# Fitting a nanobody to a HicB-like antitoxin

The target is a bacterial HicB-like antitoxin domain protein. The nanobody covers an exposed strand edge, a neighbouring helix with hydrophobic and acidic side chains, several loops and part of the C-terminal tail.

Target sequence: MRYPIAIEPGDATHAFGVVIPDLPGCFSAGDTLDEAIDNAREAAELWLATVIEDGGSAPPARSFAEHHVNPEFFGWIWAVISIDPATLTTKNVNQCARFLGTS

Starting nanobody: QLQLVESGGGLVQAGGSLRLSCTASGRTYFMGWFRQGPGKEREFVASIVGSRGRTYYADSVKGRFTISRDNAKNTLYLQMNSLKSEDTAVYYCAKANRFFILPSGQYKYLVDVWGKGTRVTVSS

Predicted starting complex, target first:
Amino acid sequence: MRYPIAIEPGDATHAFGVVIPDLPGCFSAGDTLDEAIDNAREAAELWLATVIEDGGSAPPARSFAEHHVNPEFFGWIWAVISIDPATLTTKNVNQCARFLGTS
Amino acid sequence: QLQLVESGGGLVQAGGSLRLSCTASGRTYFMGWFRQGPGKEREFVASIVGSRGRTYYADSVKGRFTISRDNAKNTLYLQMNSLKSEDTAVYYCAKANRFFILPSGQYKYLVDVWGKGTRVTVSS
């Protein structure tokens, strides 16, 4: 499955930040663009695995055309990440046990 | 290696205030405060996210604690007001590269770097 990601460019004091519009509340960051993209894929896998374990389902990805008009993301970098559904049932369940903090 | 150095912990009476500080030695994007009370697991307190500085709080501290940062000093703050005995804990600064707000409203962090912690004791 594939999701578009929006990447806030980094600067001298801030790392690259990533929002995944179709995965509400899923955020990641990296010190380089490549690291930010890699971390976004890992974050999406963990987000999806957690939602599925809690009895939910993976949200559908909306088209890039629907997302790119959002003014929140003007000036941001767009990319696409690929998620292998097979990784959501084994690896990410174990990583969810390492989460700290709940509301 | 990025380092986080906390300060500002101490002994305070219930109803009192403290301000914690955390200085980071490198670039950050998600930073937050966690705490661990006696005999409890480490729990989320507050976080600040991205260049716009959006903030998130645990329900138990909402309205009493304020997270902020000074980007020029690369320093994170936690202003703790109306302190209760339940706030007694070691407070940890954290940097994360992954942060979740789940559909249930829960917050999840994959913390990359922990500080050593600063102790806050609230006496009755």
């Amino acid at each position: 499955m594939r999701y578009p990601i929006a990447i806030e460019p980094g600067d001298a004091t801030h790392a690259f930040g990533v929002v995944i519009p179709d995965l509400p509340g899923c955020f990641s960051a990296g010190d380089t663009l490549d690291e930010a993209i890699d971390n976004a894929r890992e974050a999406a896998e963990l987000w999806l695995a957690t939602v599925i374990e809690d009895g939910g389902s993976a949200p559908p990805a909306r088209s890039f055309a629907e997302h790119h008009v959002n003014p929140e993301f003007f000036g941001w970098i767009w990319a696409v990440i690929s998620i292998d559904p097979a990784t959501l049932t084994t690896k990410n369940v174990n990583q969810c046990a390492r989460f700290l903090g709940t509301s | 290696q990025l380092q986080l150095v906390e300060s500002g912990g101490g002994l305070v009476q219930a109803g009192g205030s403290l301000r914690l500080s955390c200085t980071a030695s490198g670039r950050t994007y998600f930073m937050g405060w966690f705490r661990q009370g006696p005999g409890k697991e480490r729990e989320f307190v507050a976080s600040i996210v991205g260049s716009r500085g959006r903030t998130y709080y645990a329900d138990s501290v909402k309205g009493r604690f304020t997270i902020s940062r000074d980007n020029a000093k690369n320093t994170l703050y936690l202003q703790m007001n109306s302190l209760k005995s339940e706030d007694t804990a070691v407070y940890y600064c954290a940097k994360a590269n992954r942060f979740f707000i789940l559909p249930s409203g829960q917050y999840k962090y994959l913390v990359d770097v922990w500080g050593k912690g600063t102790r806050v004791t609230v006496s009755s």

All structures and binding effects here are computed, not measured. Each step mutates the parent, meaning the best design so far, which only an improved variant replaces. Numbering runs sequentially along each chain, not by an antibody scheme, and residues belong to the binder unless marked as the target's.

## The strand edge and its surroundings

Step 1 changes Ile101 to Val. The isoleucine makes a backbone hydrogen bond with target Gly25. Is the variant predicted to bind more strongly than the parent?

Result: No, it is equivalent. Valine keeps the bond, which needs no side-chain atoms.

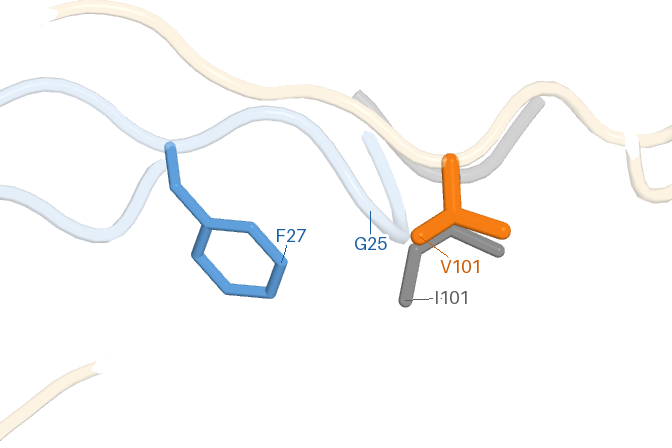
Ile101 to Val is shown near target Gly25 and Phe27, with the old side chain gray, the new one orange and target residues blue. Only one of the repeated predictions is pictured each time, with dashes for its possible hydrogen bonds; a bond that most other predictions lack is treated as absent in the text.

Step 2 changes Tyr56, which has no stable target contact, to His. Does this improve predicted affinity?

Result: No, predicted affinity is about equal. Histidine finds no lasting partner either, so little seems at stake.

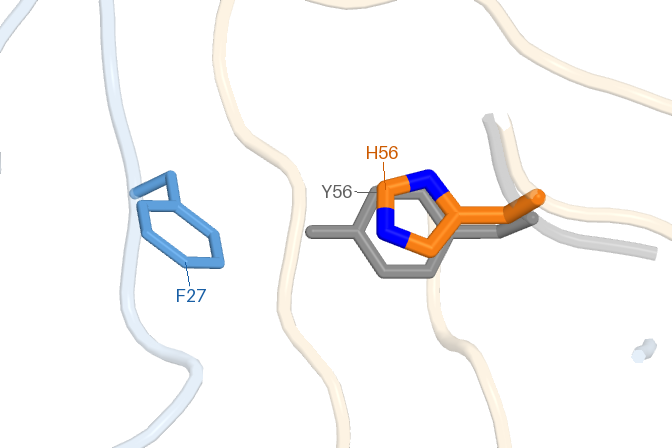
Tyr56 to His is shown near target Phe27.

Step 3 combines Ile101 to Ser, beside target Gly25, with Gln106 to Ser, where glutamine rests on target Thr102. Is weaker binding predicted?

Result: No, comparable binding is expected. Ser101 keeps the backbone bond, while Ser106 only grazes target Thr102 and Ser103, suggesting that the glutamine adds little.

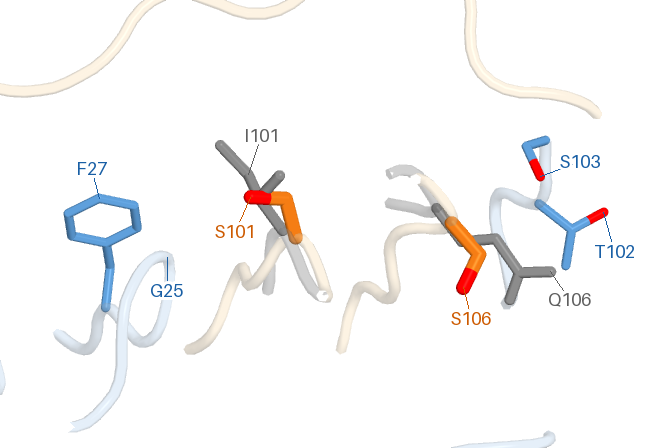
Ile101 to Ser and Gln106 to Ser appear with target Gly25, Phe27, Thr102 and Ser103.

Step 4 changes Ile101 to Trp, adding bulk by the bond to target Gly25. Should we expect a downgrade?

Result: No, essentially a lateral move. The bond survives again, consistent with this position working mainly through its backbone.

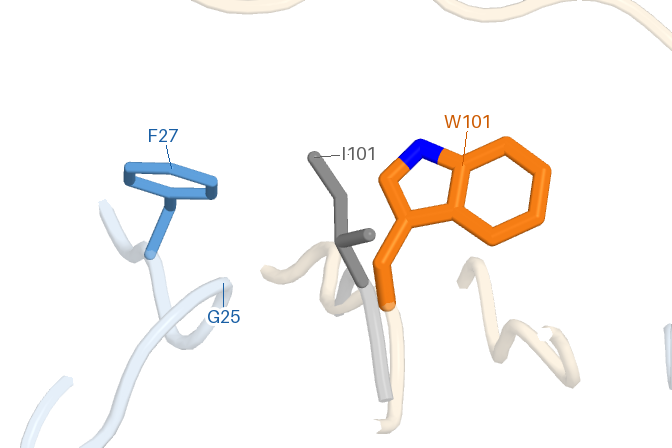
Ile101 to Trp is shown beside target Gly25 and Phe27.

Step 5 pairs Tyr29 to Pro with Phe100 to Tyr. Tyr29 hydrogen-bonds to target Glu8 and touches target Ala15, Phe16, Gly17 and Ala29. Phe100 sits among target Cys26, Ala43, Leu46, Trp47 and Phe99. Is predicted binding better or worse?

Result: Worse, and the binder cannot be placed reliably. Proline may distort its loop, or the added hydroxyl may suit the hydrophobic pocket poorly, but neither mutation is tested alone.

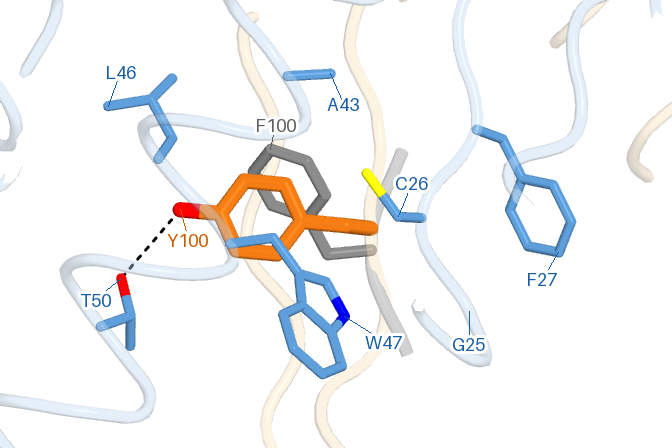
Phe100 to Tyr is shown among target Cys26, Ala43, Leu46 and Trp47.

## The strand and the target's tail

Step 6 combines Asn97 to His with Tyr107 to Leu. Asn97 touches target Ala29 and pairs with its backbone, while Tyr107 lies against target Ser103. Does this sacrifice predicted binding strength?

Result: No, strength is preserved. His97 keeps both interactions, probably because strand pairing accepts different side chains. Leu107 merely brushes target Gly101 and Thr102.

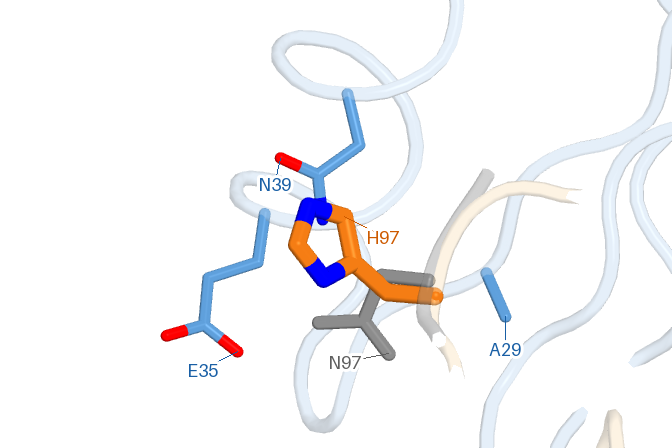
Asn97 to His appears with target Ala29, Glu35 and Asn39.

Step 7 changes Tyr107 to Asn, removing the ring beside target Ser103. Is this variant a stronger predicted binder?

Result: No, it is equivalent. Asparagine makes no persistent contact, so this touch on the tail appears dispensable.

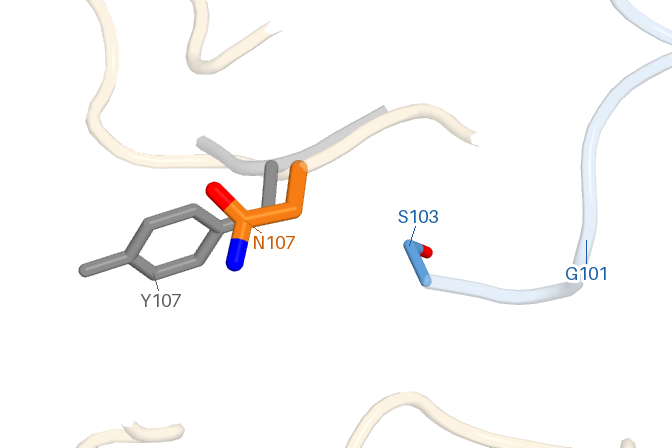
Tyr107 to Asn is shown near target Gly101 and Ser103.

Step 8 pairs Phe99 to Leu with Lys108 to Leu. Binder Phe99 touches target Phe27 and pairs with its backbone, and Lys108 leans on the target's own Phe99. Does modelled affinity improve?

Result: No, it is about equal. Leu99 preserves both interactions, so an aromatic ring seems unnecessary. Leu108 meets target Thr50 and Arg98, and Tyr107 and Tyr109 gain backbone bonds to the tail without evident benefit.

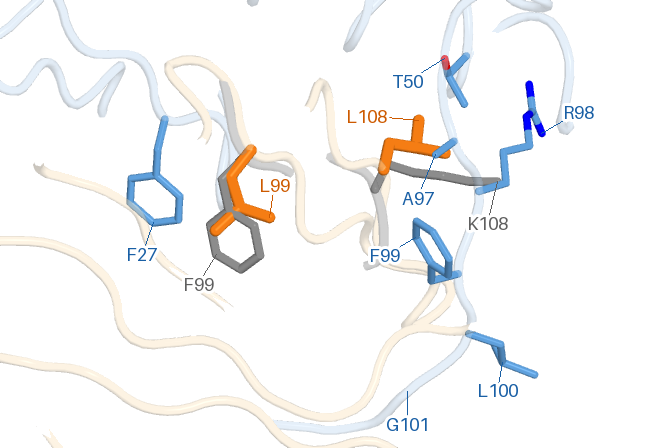
Phe99 to Leu and Lys108 to Leu appear with target Phe27, Thr50, Arg98 and Phe99.

## The face and edge of the sheet

Step 9 changes Ser51, which hydrogen-bonds to target Glu8, to Gly. Would weaker binding be expected?

Result: No, similar binding is predicted. Glycine reaches target Glu8 through its backbone, which may compensate for the missing hydroxyl.

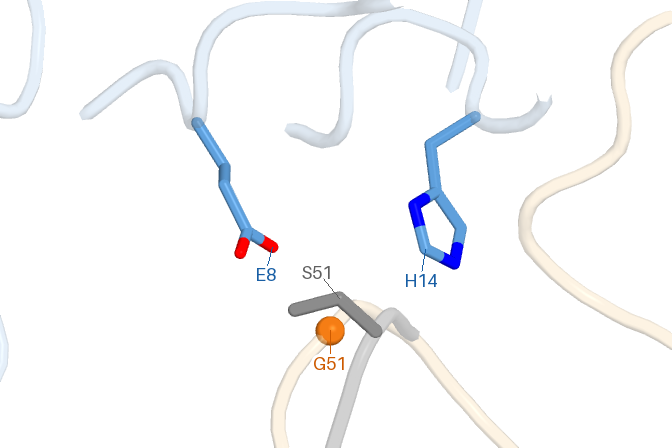
Ser51 to Gly is shown with target Glu8 and His14.

Step 10 changes Phe30 to Ile. The ring lies across target Phe27, Ser28 and Ala29. Should this be considered a downgrade from the parent?

Result: No, it is a large predicted upgrade and replaces the starting design as the parent. Ile30 retains contact with target Phe27 and Ser28, Val49 now reaches target Phe27, and Tyr29 settles against target Glu8. Some other contacts fade, but the smaller, branched side chain may let the surfaces fit more closely.

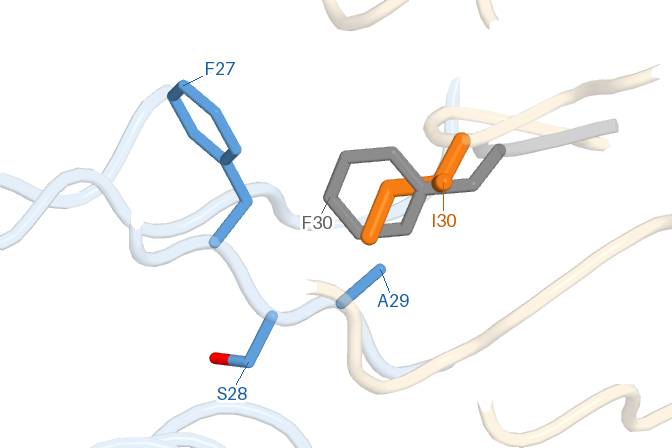
Phe30 to Ile is shown against target Phe27, Ser28 and Ala29.

Step 11 changes Ile101, the backbone partner of target Gly25, to Gln. If you were ordering this variant, would its predicted binding be better or worse?

Result: Worse; predicted binding drops. The backbone bond remains, while Phe100 loses target Thr50, Leu102 loses target Val51, and other contacts form. These shifts give no clear explanation, and polar serine is tolerated here in the earlier parent.

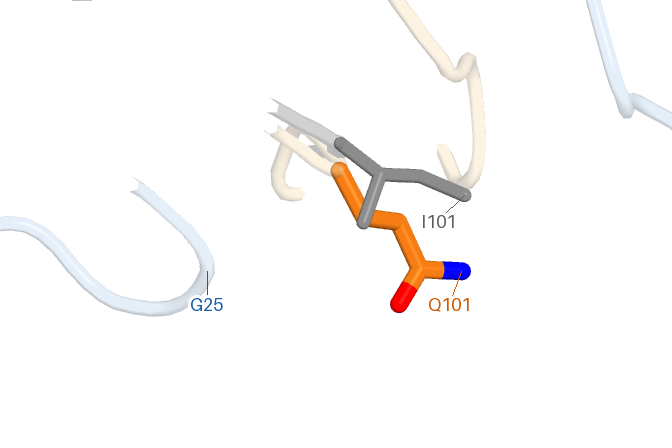
Ile101 to Gln is shown beside target Gly25.

## The loop around target His14

Step 12 changes Arg27 to Leu. Arginine lies along target Ala12, Thr13, His14 and Ala15 and hydrogen-bonds to the backbone of target Asp31. Does the mutation sacrifice predicted strength?

Result: Yes, a great deal. Leucine has no lasting hold on the target. Thr28 also loses its backbone bond to target Ala15, and Arg52 its salt bridge to target Glu72. Arginine's reach and polar tip probably anchor this region.

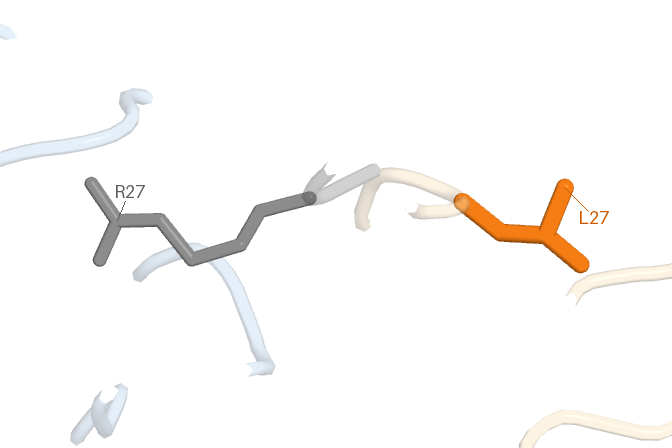
Arg27 to Leu is shown with the old binder laid onto the new pose and no target residue close enough to draw.

Step 13 changes Arg27 to Tyr, at the same contacts with the target loop and Asp31. Is this variant predicted to be stronger than the parent?

Result: No, it is predicted to be weaker. Tyrosine touches only target His14, and the same Thr28 and Arg52 interactions disappear. That remaining foothold may explain why the loss is milder than with leucine.

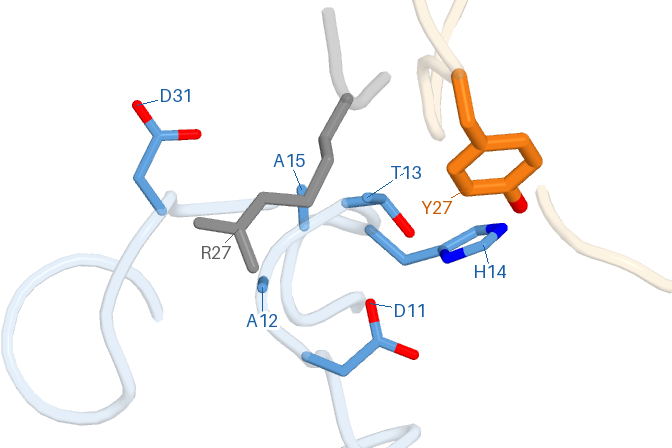
Arg27 to Tyr appears with target Asp11 through Ala15 and Asp31.

## The helix and the acidic rim

Step 14 changes binder Arg98 to Ile. Arginine touches target Asn39, Glu42 and Ala43, forming a salt bridge with the glutamate. Does this give better predicted affinity?

Result: Yes, and the variant becomes the parent. Isoleucine keeps those neighbours without the bridge and adds target Phe99, while Lys95 gains a salt bridge to target Asp31. Hydrophobic packing and the new charge pair may outweigh the lost one.

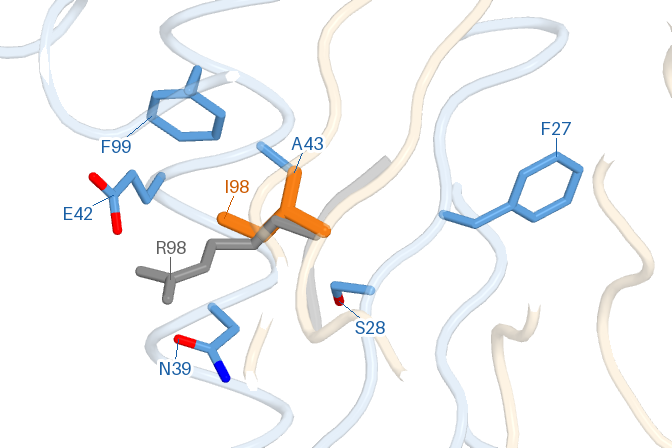
Arg98 to Ile is shown with target Asn39, Glu42, Ala43 and Phe99.

Step 15 changes Arg52 to Gly, removing a side chain that touches target Glu72 and forms a salt bridge with it. Is poorer binding to be expected?

Result: No, comparable binding is predicted. Glycine makes no stable contact, so the bridge probably contributes little, as is common where water competes for charges.

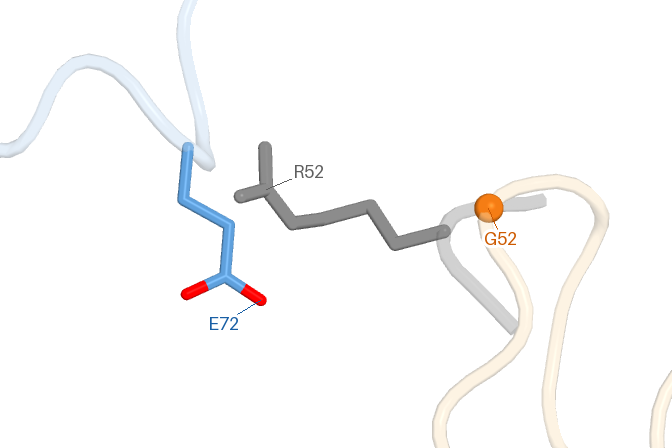
Arg52 to Gly is shown near target Glu72.

Step 16 combines Ala96 to Leu with Phe100 to Ile. Ala96 grazes target Ala29, and Phe100 contacts target Cys26, Leu46, Trp47 and Thr50. Should we count this as a downgrade?

Result: No, it is a predicted upgrade, and both mutations carry forward. Leu96 still only skims target Ala29. Ile100 exchanges target Thr50 for Ala43, while Asn97 reaches target Asn39 and Lys108 reaches target Thr50. A better fit against the helix is plausible, but neither mutation can be credited separately.

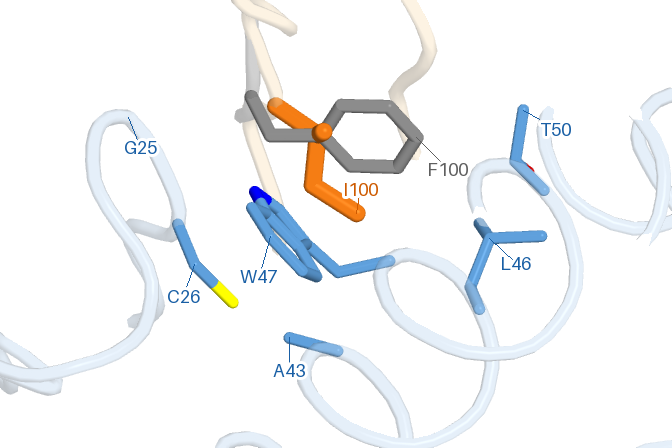
Phe100 to Ile is shown among target Cys26, Ala43, Leu46, Trp47 and Thr50.

Step 17 changes Tyr29 to Lys. Tyrosine hydrogen-bonds to target Glu8 and lies against it and target Ala15, Phe16, Gly17 and Ala29. Is modelled binding better or worse?

Result: Neither, it is about the same, so tyrosine stays. Lysine keeps most of the packing, forms a salt bridge with target Glu8 and bonds to the backbone of target Ala15. Its long chain and charged tip apparently substitute for the ring and hydroxyl.

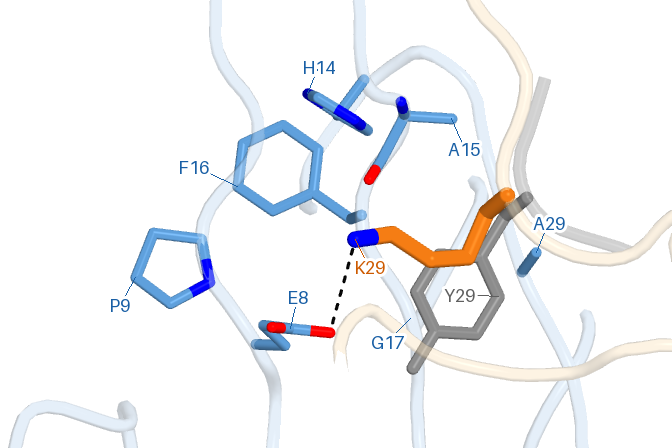
Tyr29 to Lys appears with target Glu8, Ala15, Phe16, Gly17 and Ala29.

Step 18 changes Arg54 to Asn. Arginine rests on target Phe27 and forms a salt bridge with target Glu72. Is predicted strength sacrificed?

Result: No, it is preserved, and the parent is unchanged. Asparagine holds neither contact, again suggesting that an individual bridge to target Glu72 is expendable.

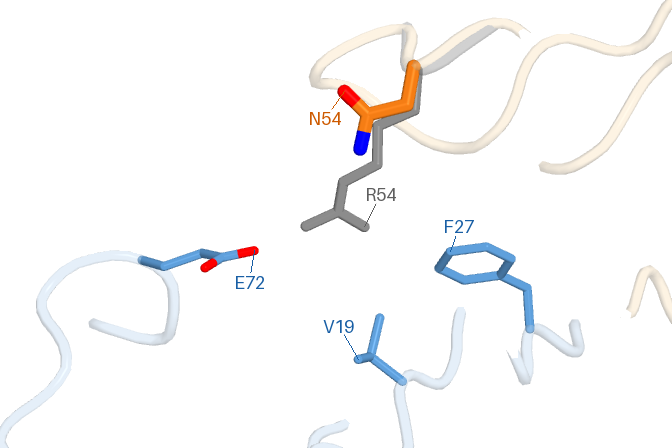
Arg54 to Asn is shown with target Val19, Phe27 and Glu72.

## The whole interface

The best design is the step 16 variant, carrying Phe30 to Ile, Ala96 to Leu, Arg98 to Ile and Phe100 to Ile. It is predicted to bind far better than the start, with a confidently modelled interface.

Its sequence: QLQLVESGGGLVQAGGSLRLSCTASGRTYIMGWFRQGPGKEREFVASIVGSRGRTYYADSVKGRFTISRDNAKNTLYLQMNSLKSEDTAVYYCAKLNIFIILPSGQYKYLVDVWGKGTRVTVSS

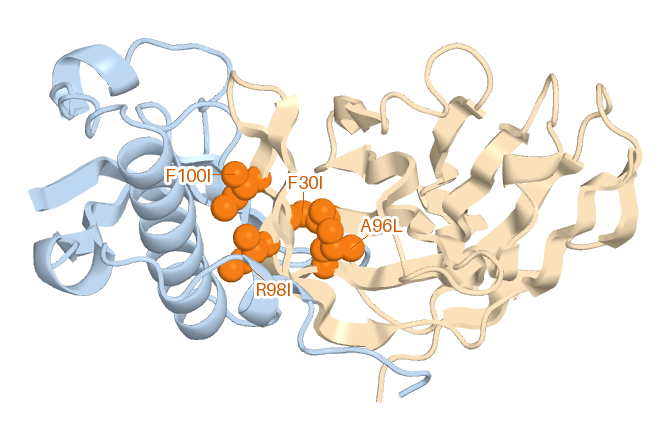
The whole complex shows the target in pale blue, the binder in pale orange and the side chains that differ from the start as orange spheres.

The predictions favor a binder that pairs with the target's exposed strand, using the backbones of positions 97, 99 and 101 to meet target Ala29, Phe27 and Gly25. Around that pairing they favor compact, branched hydrophobic side chains: isoleucine at 30 over the strand, at 98 against target Glu42 and Ala43, and at 100 among target Cys26, Ala43, Leu46 and Trp47, this last tested only together with Leu96.

They also favor arginine at 27 along the target's His14 loop, and a residue at 29, such as tyrosine or lysine, that packs while offering target Glu8 a polar partner. Side chains facing the tail and individual salt bridges to target Glu72 appear to matter less. The changes to avoid, by these predictions, are leucine or tyrosine at 27, glutamine at 101, and proline at 29 combined with tyrosine at 100.